# A nanobody against a Spirochaetota (2Fe-2S)-binding protein

The surface this nanobody covers has two parts: a strand carrying charged and hydrophobic side chains, and a short loop just beyond a helix. Both belong to a (2Fe-2S)-binding protein from Spirochaetota, of which the sequence below may be one domain. All structures here are computed, and effects on binding are inferred from scoring those models, not measured.

Target: MPGITLTYVDGRRVEFEASPVVSVLVAAQRAGVALRHDCGGKAACGTCRVRVESGVTSPKTDRERHRLEAVGAGADERLACQARAGSDLRLAASLALGGPAVPGEPEGGRA

Starting nanobody: EVQLVESGGGLVQTGDSLRLSCAASGSDSIPISMAWFRQAPGKQRELVARVFLNGNTEYADFAKVRFTISRDTAKQTVYLQMSSLRPEDTAVYYCAVRIGLRDYWGQGTQVTVSS

Co-folded model of the target and the binder:
Amino acid sequence: MPGITLTYVDGRRVEFEASPVVSVLVAAQRAGVALRHDCGGKAACGTCRVRVESGVTSPKTDRERHRLEAVGAGADERLACQARAGSDLRLAASLALGGPAVPGEPEGGRA
Amino acid sequence: EVQLVESGGGLVQTGDSLRLSCAASGSDSIPISMAWFRQAPGKQRELVARVFLNGNTEYADFAKVRFTISRDTAKQTVYLQMSSLRPEDTAVYYCAVRIGLRDYWGQGTQVTVSS
């Protein structure tokens, strides 16, 4: 089973099990790992963007490519809701887990 | 190497409250879950509560009303707030964390509830 190391924007890391048959996002959800996905995994928002630092991922679909272009993503970025692991992956989250949850709260990691 | 330090156990009376703490150290990766288990003499170790990095929680039926689990990810620490304690809660309470694919266990802290 491939393993994923995900580094958040604050530099902290989490490791979890992935599968070639579900997306990185679904694998994170199954493992209890936080990963931003404001649209619910529909390739509509781009908040699940990760930068692939190493490893093999599934090919991009046209839907994912168009969303990545729309949000100005870099060439090494994928939508975690669309990408599947083809090997062990090292990923970096492109966005912080959340914005302000209520007025006045500072932005920070969930946890 | 991963180390878990539990604290907060002790001898209390029926109806009292206790707060257990467990701090994890020795890994560059944050735990995907942190949990409390308990084991009374002659019984199997059983889950009390678990909290995941994404905020999801699981509680055993006996704990749902009286106990609250929480974590402070910056400190790598999990807490168990226990209220309305009963003699049947007497057990060794163990901290457990999952880092990557491995589970790590603390040495346990004794909780004794007298009538």

Numbering is sequential along each chain, not by an antibody scheme. The target's strand includes Arg12 through Glu17, and its loop includes Gly32, Val33 and Ala34. The nanobody's first binding loop, CDR1, lies along the strand, where its Asp28 forms a salt bridge with the target's Arg13. CDR2 meets the target's loop, and CDR3 touches the target's Glu17.

Every mutation is in the nanobody. Each mutant is built from and compared with the running best, initially the starting design.

## The target's strand and loop

Q: What happens on changing isoleucine 32 to methionine in CDR1 and asparagine 54 to leucine in CDR2?

A: The mutant is far inferior by the score and is dropped. Originally, Ile32 packs against the target's Val14 and Val33, while Asn54 touches the target's Gly32 and Ala34 and shares a backbone hydrogen bond with that glycine. The mutant cannot be placed reliably on the target, so its contacts are unknown and neither mutation can be singled out.

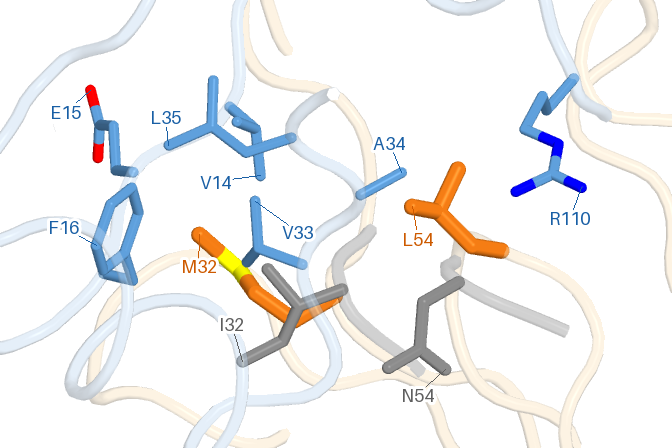
Isoleucine 32 to methionine and asparagine 54 to leucine, overlaid on the earlier pose near the target's Val14, Val33 and Ala34, with old side chains gray, new ones orange and target residues blue. The close-ups each come from a single predicted structure, whose polar contacts are dashed; some don't hold up in repeat predictions, and the text doesn't count them.

Q: What about serine 29 to valine in CDR1 with leucine 53 to glutamine in CDR2?

A: This pair is predicted to boost binding greatly and becomes the running best. Ser29 touches and hydrogen-bonds to the target's Glu15; valine gives up that bond but packs along Arg13, Val14 and Glu15. Gln53 keeps leucine's contact with the target's Val14 and backbone bond to Gly32, and its amide allows new hydrogen bonds to the target's Tyr8 and Ala34 backbone. Either mutation, or both, could supply the gain.

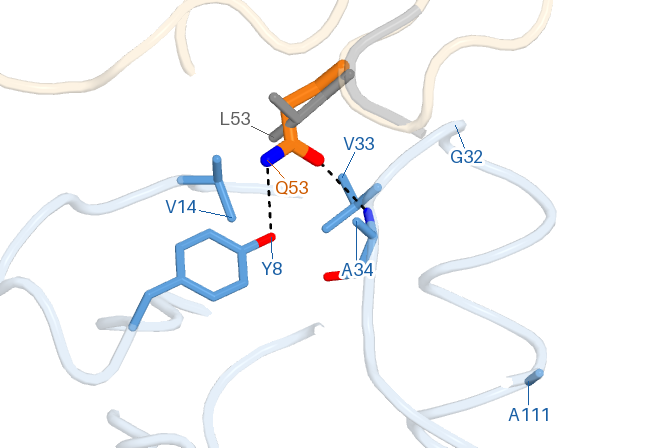
Leucine 53 to glutamine, with the target's Tyr8, Val14, Gly32 and Ala34.

Q: Does changing serine 33 to alanine in CDR1 matter?

A: The predicted effect is neutral, and Ser33 stays. Neither side chain makes a lasting contact with the target, so removing the hydroxyl presumably costs the interface nothing.

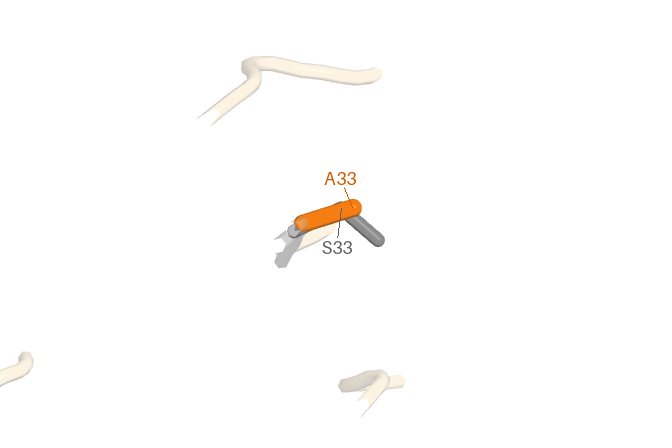
Serine 33 to alanine, with no target residue near enough to draw.

Q: How does valine 29 to tyrosine fare alongside glutamine 53 to leucine?

A: The mutant is expected to be a weaker binder and is not kept. Tyr29 retains valine's contacts and also reaches the target's Thr5. Leu53, lacking a polar group, loses the hydrogen bonds to the target's Tyr8 and Ala34. That loss is the likelier cause, although the pair cannot prove it.

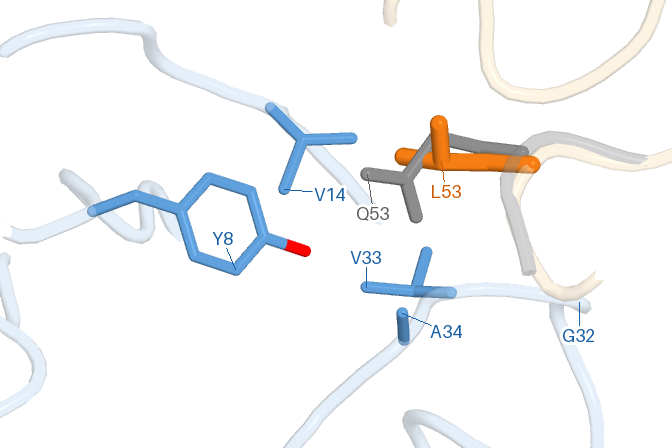
Glutamine 53 to leucine, beside the target's Tyr8, Val14 and Ala34.

Q: What follows from isoleucine 30 to valine in CDR1?

A: The score barely moves, so Ile30 remains. Both residues pack against the target's Arg12, Arg13 and Val14 and form a backbone-to-backbone hydrogen bond with Arg13. Valine has the same branched shape with one carbon fewer, which appears sufficient.

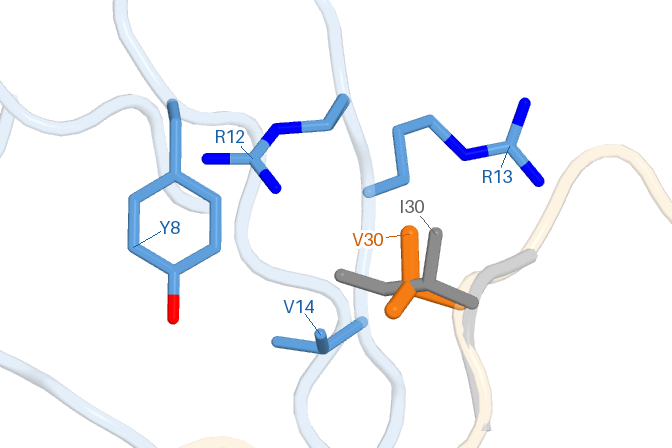
Isoleucine 30 to valine, alongside the target's Arg12, Arg13 and Val14.

Q: What if valine 29 to tyrosine is paired with phenylalanine 52 to tryptophan in CDR2?

A: Predicted binding is about unchanged, and neither is adopted. Tyr29 again adds the target's Thr5, and the larger ring of Trp52 covers the target's Ala31 as well as Gly32, while the nanobody's Ile30 loses touch with the target's Arg12. Since Tyr29 is tolerated here, the previous decline more plausibly comes from losing Gln53.

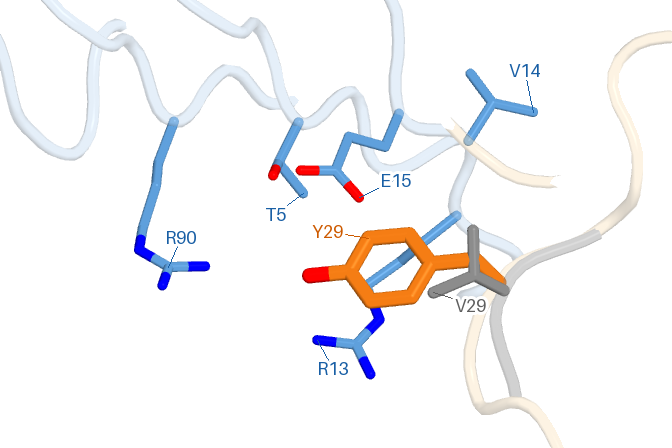
Valine 29 to tyrosine, near the target's Thr5, Arg13, Val14 and Glu15.

## CDR3 and its neighboring loops

Q: What comes of phenylalanine 52 to tyrosine with leucine 101 to valine in CDR3?

A: The mutant scores level with the running best, which stands. Tyr52 rests on the target's Gly32 as phenylalanine does, with no new partner for its hydroxyl. Leu101 touches the target's Phe16 and Glu17, whereas the shorter valine reaches only Glu17.

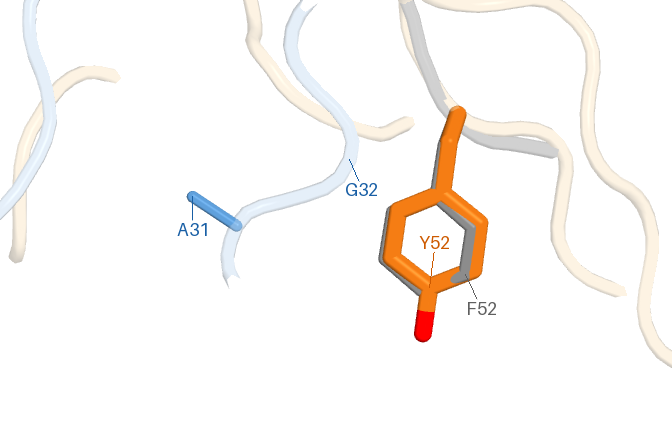
Phenylalanine 52 to tyrosine, by the target's Ala31 and Gly32.

Q: And leucine 101 to alanine on its own?

A: No real change in binding is predicted, and leucine is retained. Alanine holds neither of leucine's contacts with the target's Phe16 and Glu17, which suggests that this packing contributes little.

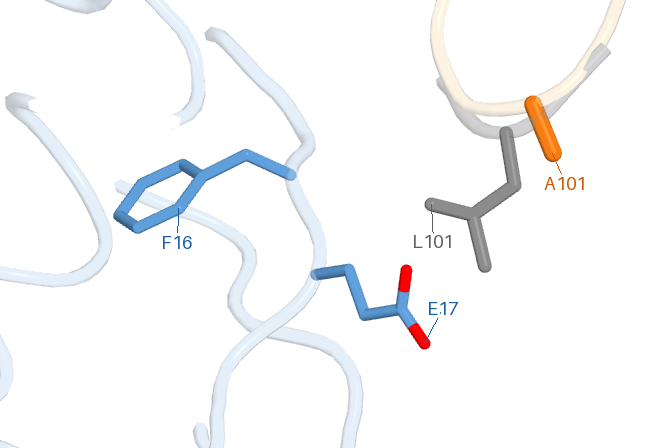
Leucine 101 to alanine, opposite the target's Phe16 and Glu17.

Q: What is the effect of isoleucine 32 to methionine with glycine 100 to aspartate in CDR3?

A: The predicted effect is strongly negative, and the pair is discarded. In the running best, Ile32 packs against the target's Val33 and Gly100 grazes the target's Glu15; the mutant has no trustworthy pose. Aspartate might be repelled by that glutamate. Methionine, longer and more flexible than isoleucine, also appears in the earlier mutant that cannot be placed, making it a suspect, though only in combination.

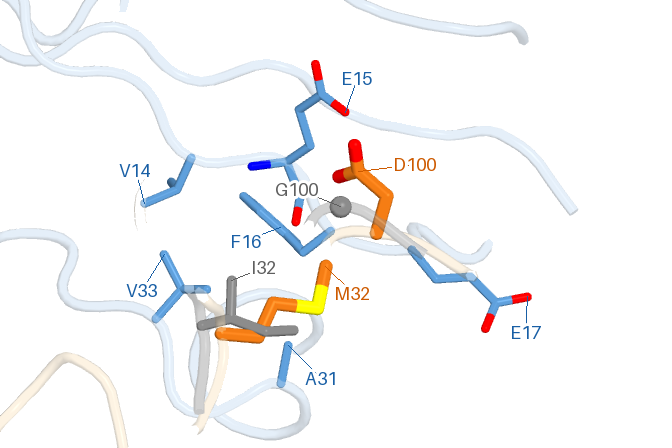
Isoleucine 32 to methionine and glycine 100 to aspartate, overlaid on the earlier pose near the target's Val14, Glu15 and Val33.

## Around the target's Val14 and Gly32

Q: How does glutamine 53 to phenylalanine compare?

A: It is predicted to diminish binding, so Gln53 stays. The ring packs against the target's Tyr8, Val33, Ala34 and Leu97 and the backbone bond to Gly32 survives, but the hydrogen bonds to Tyr8 and Ala34 and the contact with Val14 disappear. The nanobody's Ile32 and Leu101 also lose the target's Val33 and Glu17, respectively. Added hydrophobic contact apparently cannot replace the amide's bonds.

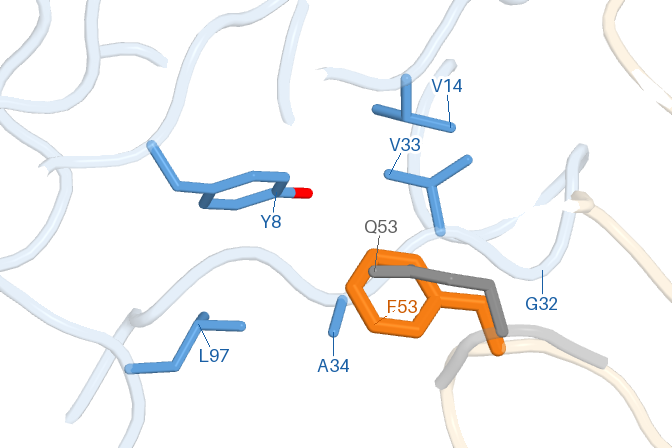
Glutamine 53 to phenylalanine, among the target's Tyr8, Val33, Ala34 and Leu97.

Q: What does valine 29 to leucine do?

A: The mutant is superior by the score and becomes the running best, carrying Leu29 and Gln53. Both valine and leucine touch the target's Arg13, Val14 and Glu15, so the contacts alone do not explain the gain. The longer side chain may lie more snugly across the strand.

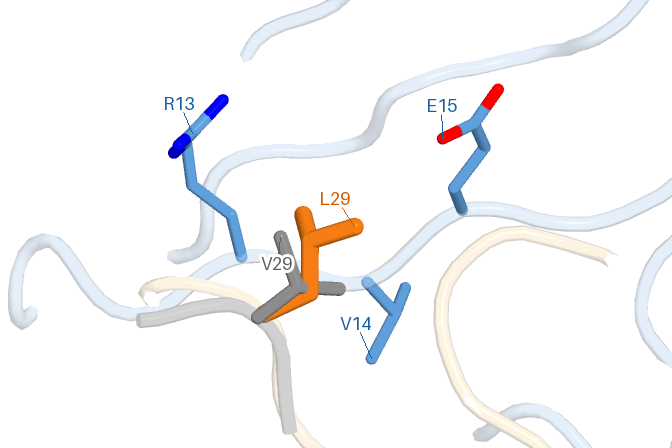
Valine 29 to leucine, over the target's Arg13, Val14 and Glu15.

Q: With Leu29 in place, what does glutamine 53 to phenylalanine do?

A: A weaker binder is again expected, and glutamine is kept. Phenylalanine once more trades the hydrogen bonds to the target's Tyr8 and Ala34 for packing on Tyr8, Val33 and Ala34. Positions 30, 32 and 53 of the nanobody all lose the target's Val14. The same result in two backgrounds supports a preference for the polar side chain.

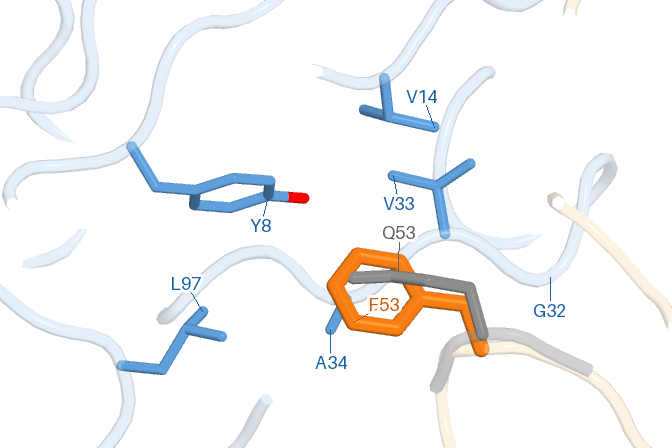
Glutamine 53 to phenylalanine, with the target's Tyr8, Val14, Val33 and Ala34.

Q: What results from phenylalanine 52 to histidine with asparagine 54 to tryptophan?

A: Predicted binding is sharply diminished, and both are dropped. His52 still touches the target's Gly32. Trp54 keeps the backbone bond to that glycine but packs only on the target's Ala34, where asparagine also covers Gly32 and Val33. The bulky ring may fit this loop poorly, but the smaller, more polar histidine could share responsibility.

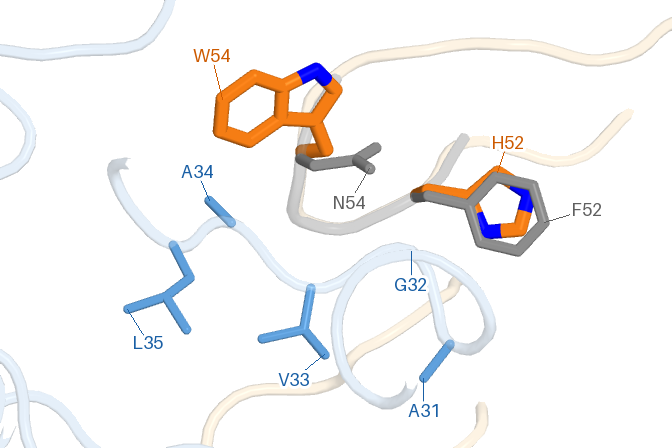
Phenylalanine 52 to histidine and asparagine 54 to tryptophan, by the target's Gly32, Val33 and Ala34.

## Around the target's Glu15

Q: What happens with leucine 29 to lysine?

A: The predicted effect is negligible, and Leu29 stays. Lysine still packs on the target's Arg13 and Glu15 and gains a salt bridge with the glutamate, but it loses Val14 and brings its positive charge close to the arginine. These effects may cancel.

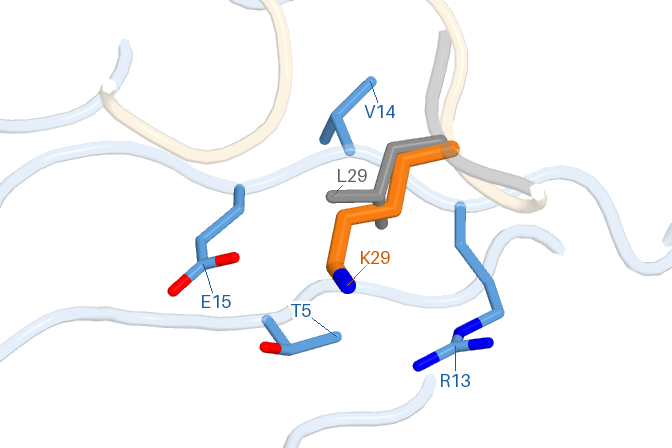
Leucine 29 to lysine, near the target's Arg13, Val14 and Glu15.

Q: How does glycine 100 to tyrosine fare?

A: It is neither superior nor inferior by the score, so glycine remains. Where glycine just brushes the target's Glu15, tyrosine packs against Glu15 and Phe16. Meanwhile the nanobody's Leu29, Ile30 and Ile32 lose the target's Val14, perhaps offsetting the new contact.

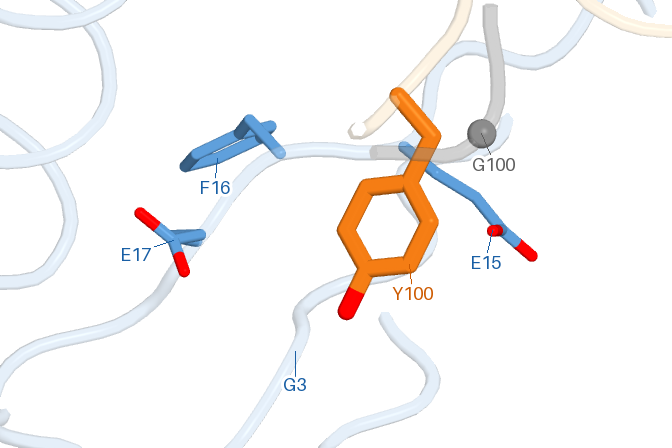
Glycine 100 to tyrosine, beside the target's Glu15 and Phe16.

Q: What about leucine 29 to phenylalanine?

A: The mutant is expected to bind about equally well and is not adopted. The ring keeps leucine's contacts with the target's Arg13, Val14 and Glu15 and adds Thr5. There seems to be room for more bulk, but no reward for it.

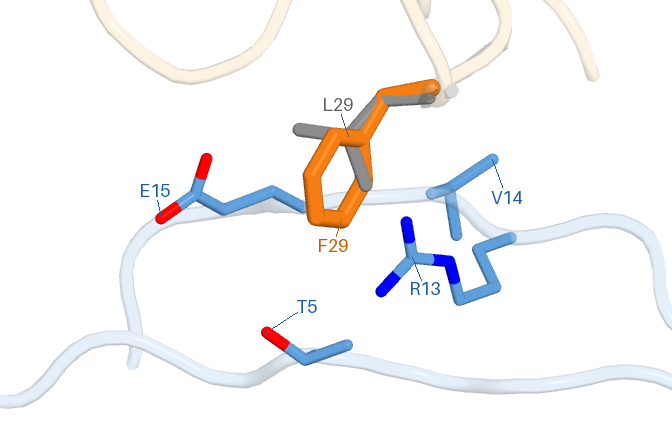
Leucine 29 to phenylalanine, with the target's Thr5, Arg13, Val14 and Glu15.

Q: What is the result of leucine 101 to tyrosine?

A: Predicted binding holds steady, and Leu101 remains. Leucine here touches the target's Glu15, Phe16 and Glu17; tyrosine keeps the latter two and hydrogen-bonds to the Phe16 backbone. The nanobody's Leu29 and Gln53 lose the target's Val14. As with alanine, the side chain here seems to matter little.

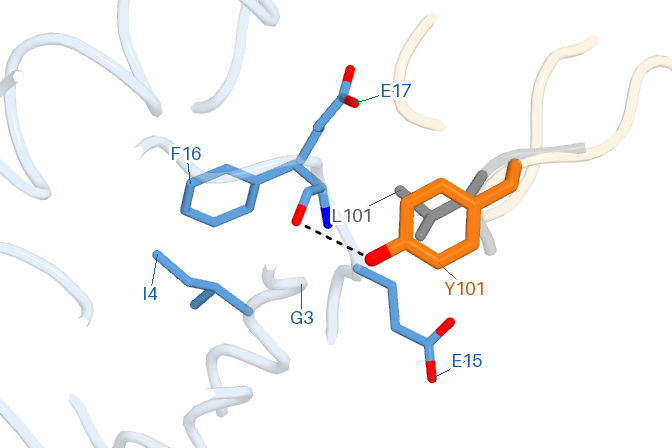
Leucine 101 to tyrosine, near the target's Glu15, Phe16 and Glu17.

Q: What follows from glycine 100 to asparagine with leucine 101 to histidine?

A: The predicted effect is negative, and the running best stands. Asn100 gains a hydrogen bond to the target's Glu15, while His101 keeps only Glu17 of leucine's partners. The nanobody's Leu29, Ile30 and Ile32 lose the target's Val14, but that also happens with Tyr100 at no net cost, so the contacts leave the decline largely unexplained.

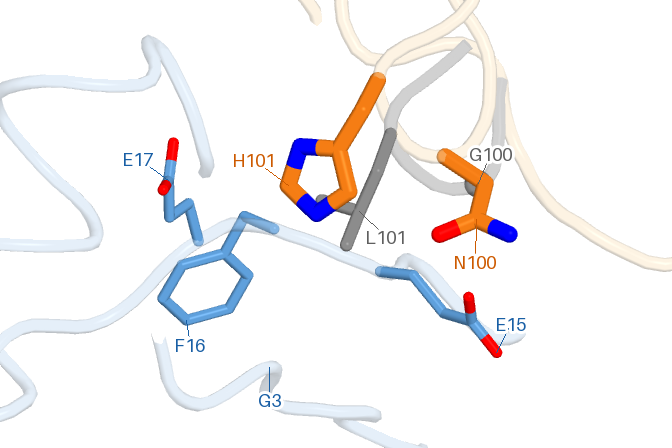
Glycine 100 to asparagine and leucine 101 to histidine, facing the target's Glu15, Phe16 and Glu17.

## The whole interface

The best design overall carries serine 29 to leucine, reached through valine, and leucine 53 to glutamine. It is far superior to the start by the score, and its modelled interface is of moderate confidence.

Final nanobody: EVQLVESGGGLVQTGDSLRLSCAASGSDLIPISMAWFRQAPGKQRELVARVFQNGNTEYADFAKVRFTISRDTAKQTVYLQMSSLRPEDTAVYYCAVRIGLRDYWGQGTQVTVSS

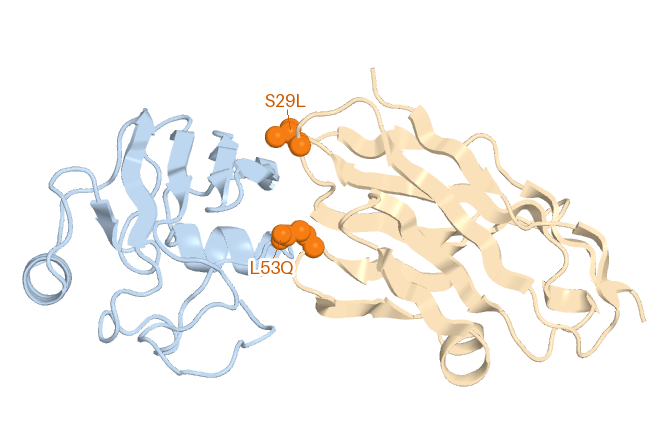
The final complex, with the target pale blue, the nanobody pale orange and the side chains that differ from the start as orange spheres.

The predictions favor a binder that holds both the target's strand and its loop. Along the strand, the nanobody's Asp28, never varied, pairs with the target's Arg13, and position 30 provides packing and a backbone bond with either isoleucine or valine. Position 29 favors leucine over valine, with lysine and phenylalanine matching leucine, so reach may matter more than hydrophobicity. Ile32 lies against the target's Val14 and Val33 and is safest kept.

At the loop, the clearest preference is for glutamine at position 53, hydrogen-bonding to the target's Tyr8 and Ala34 backbone. Position 52 accepts phenylalanine, tyrosine or tryptophan in the combinations tried, and the compact Asn54 is best left against the target's loop. In CDR3, neither trimming position 101 nor adding tyrosine at 100 or 101 changes much.

The predictions argue against phenylalanine, and probably leucine, at 53. They also caution against Met32 with Leu54 or Asp100, His52 with Trp54, and Asn100 with His101, although these mutations are judged only in pairs.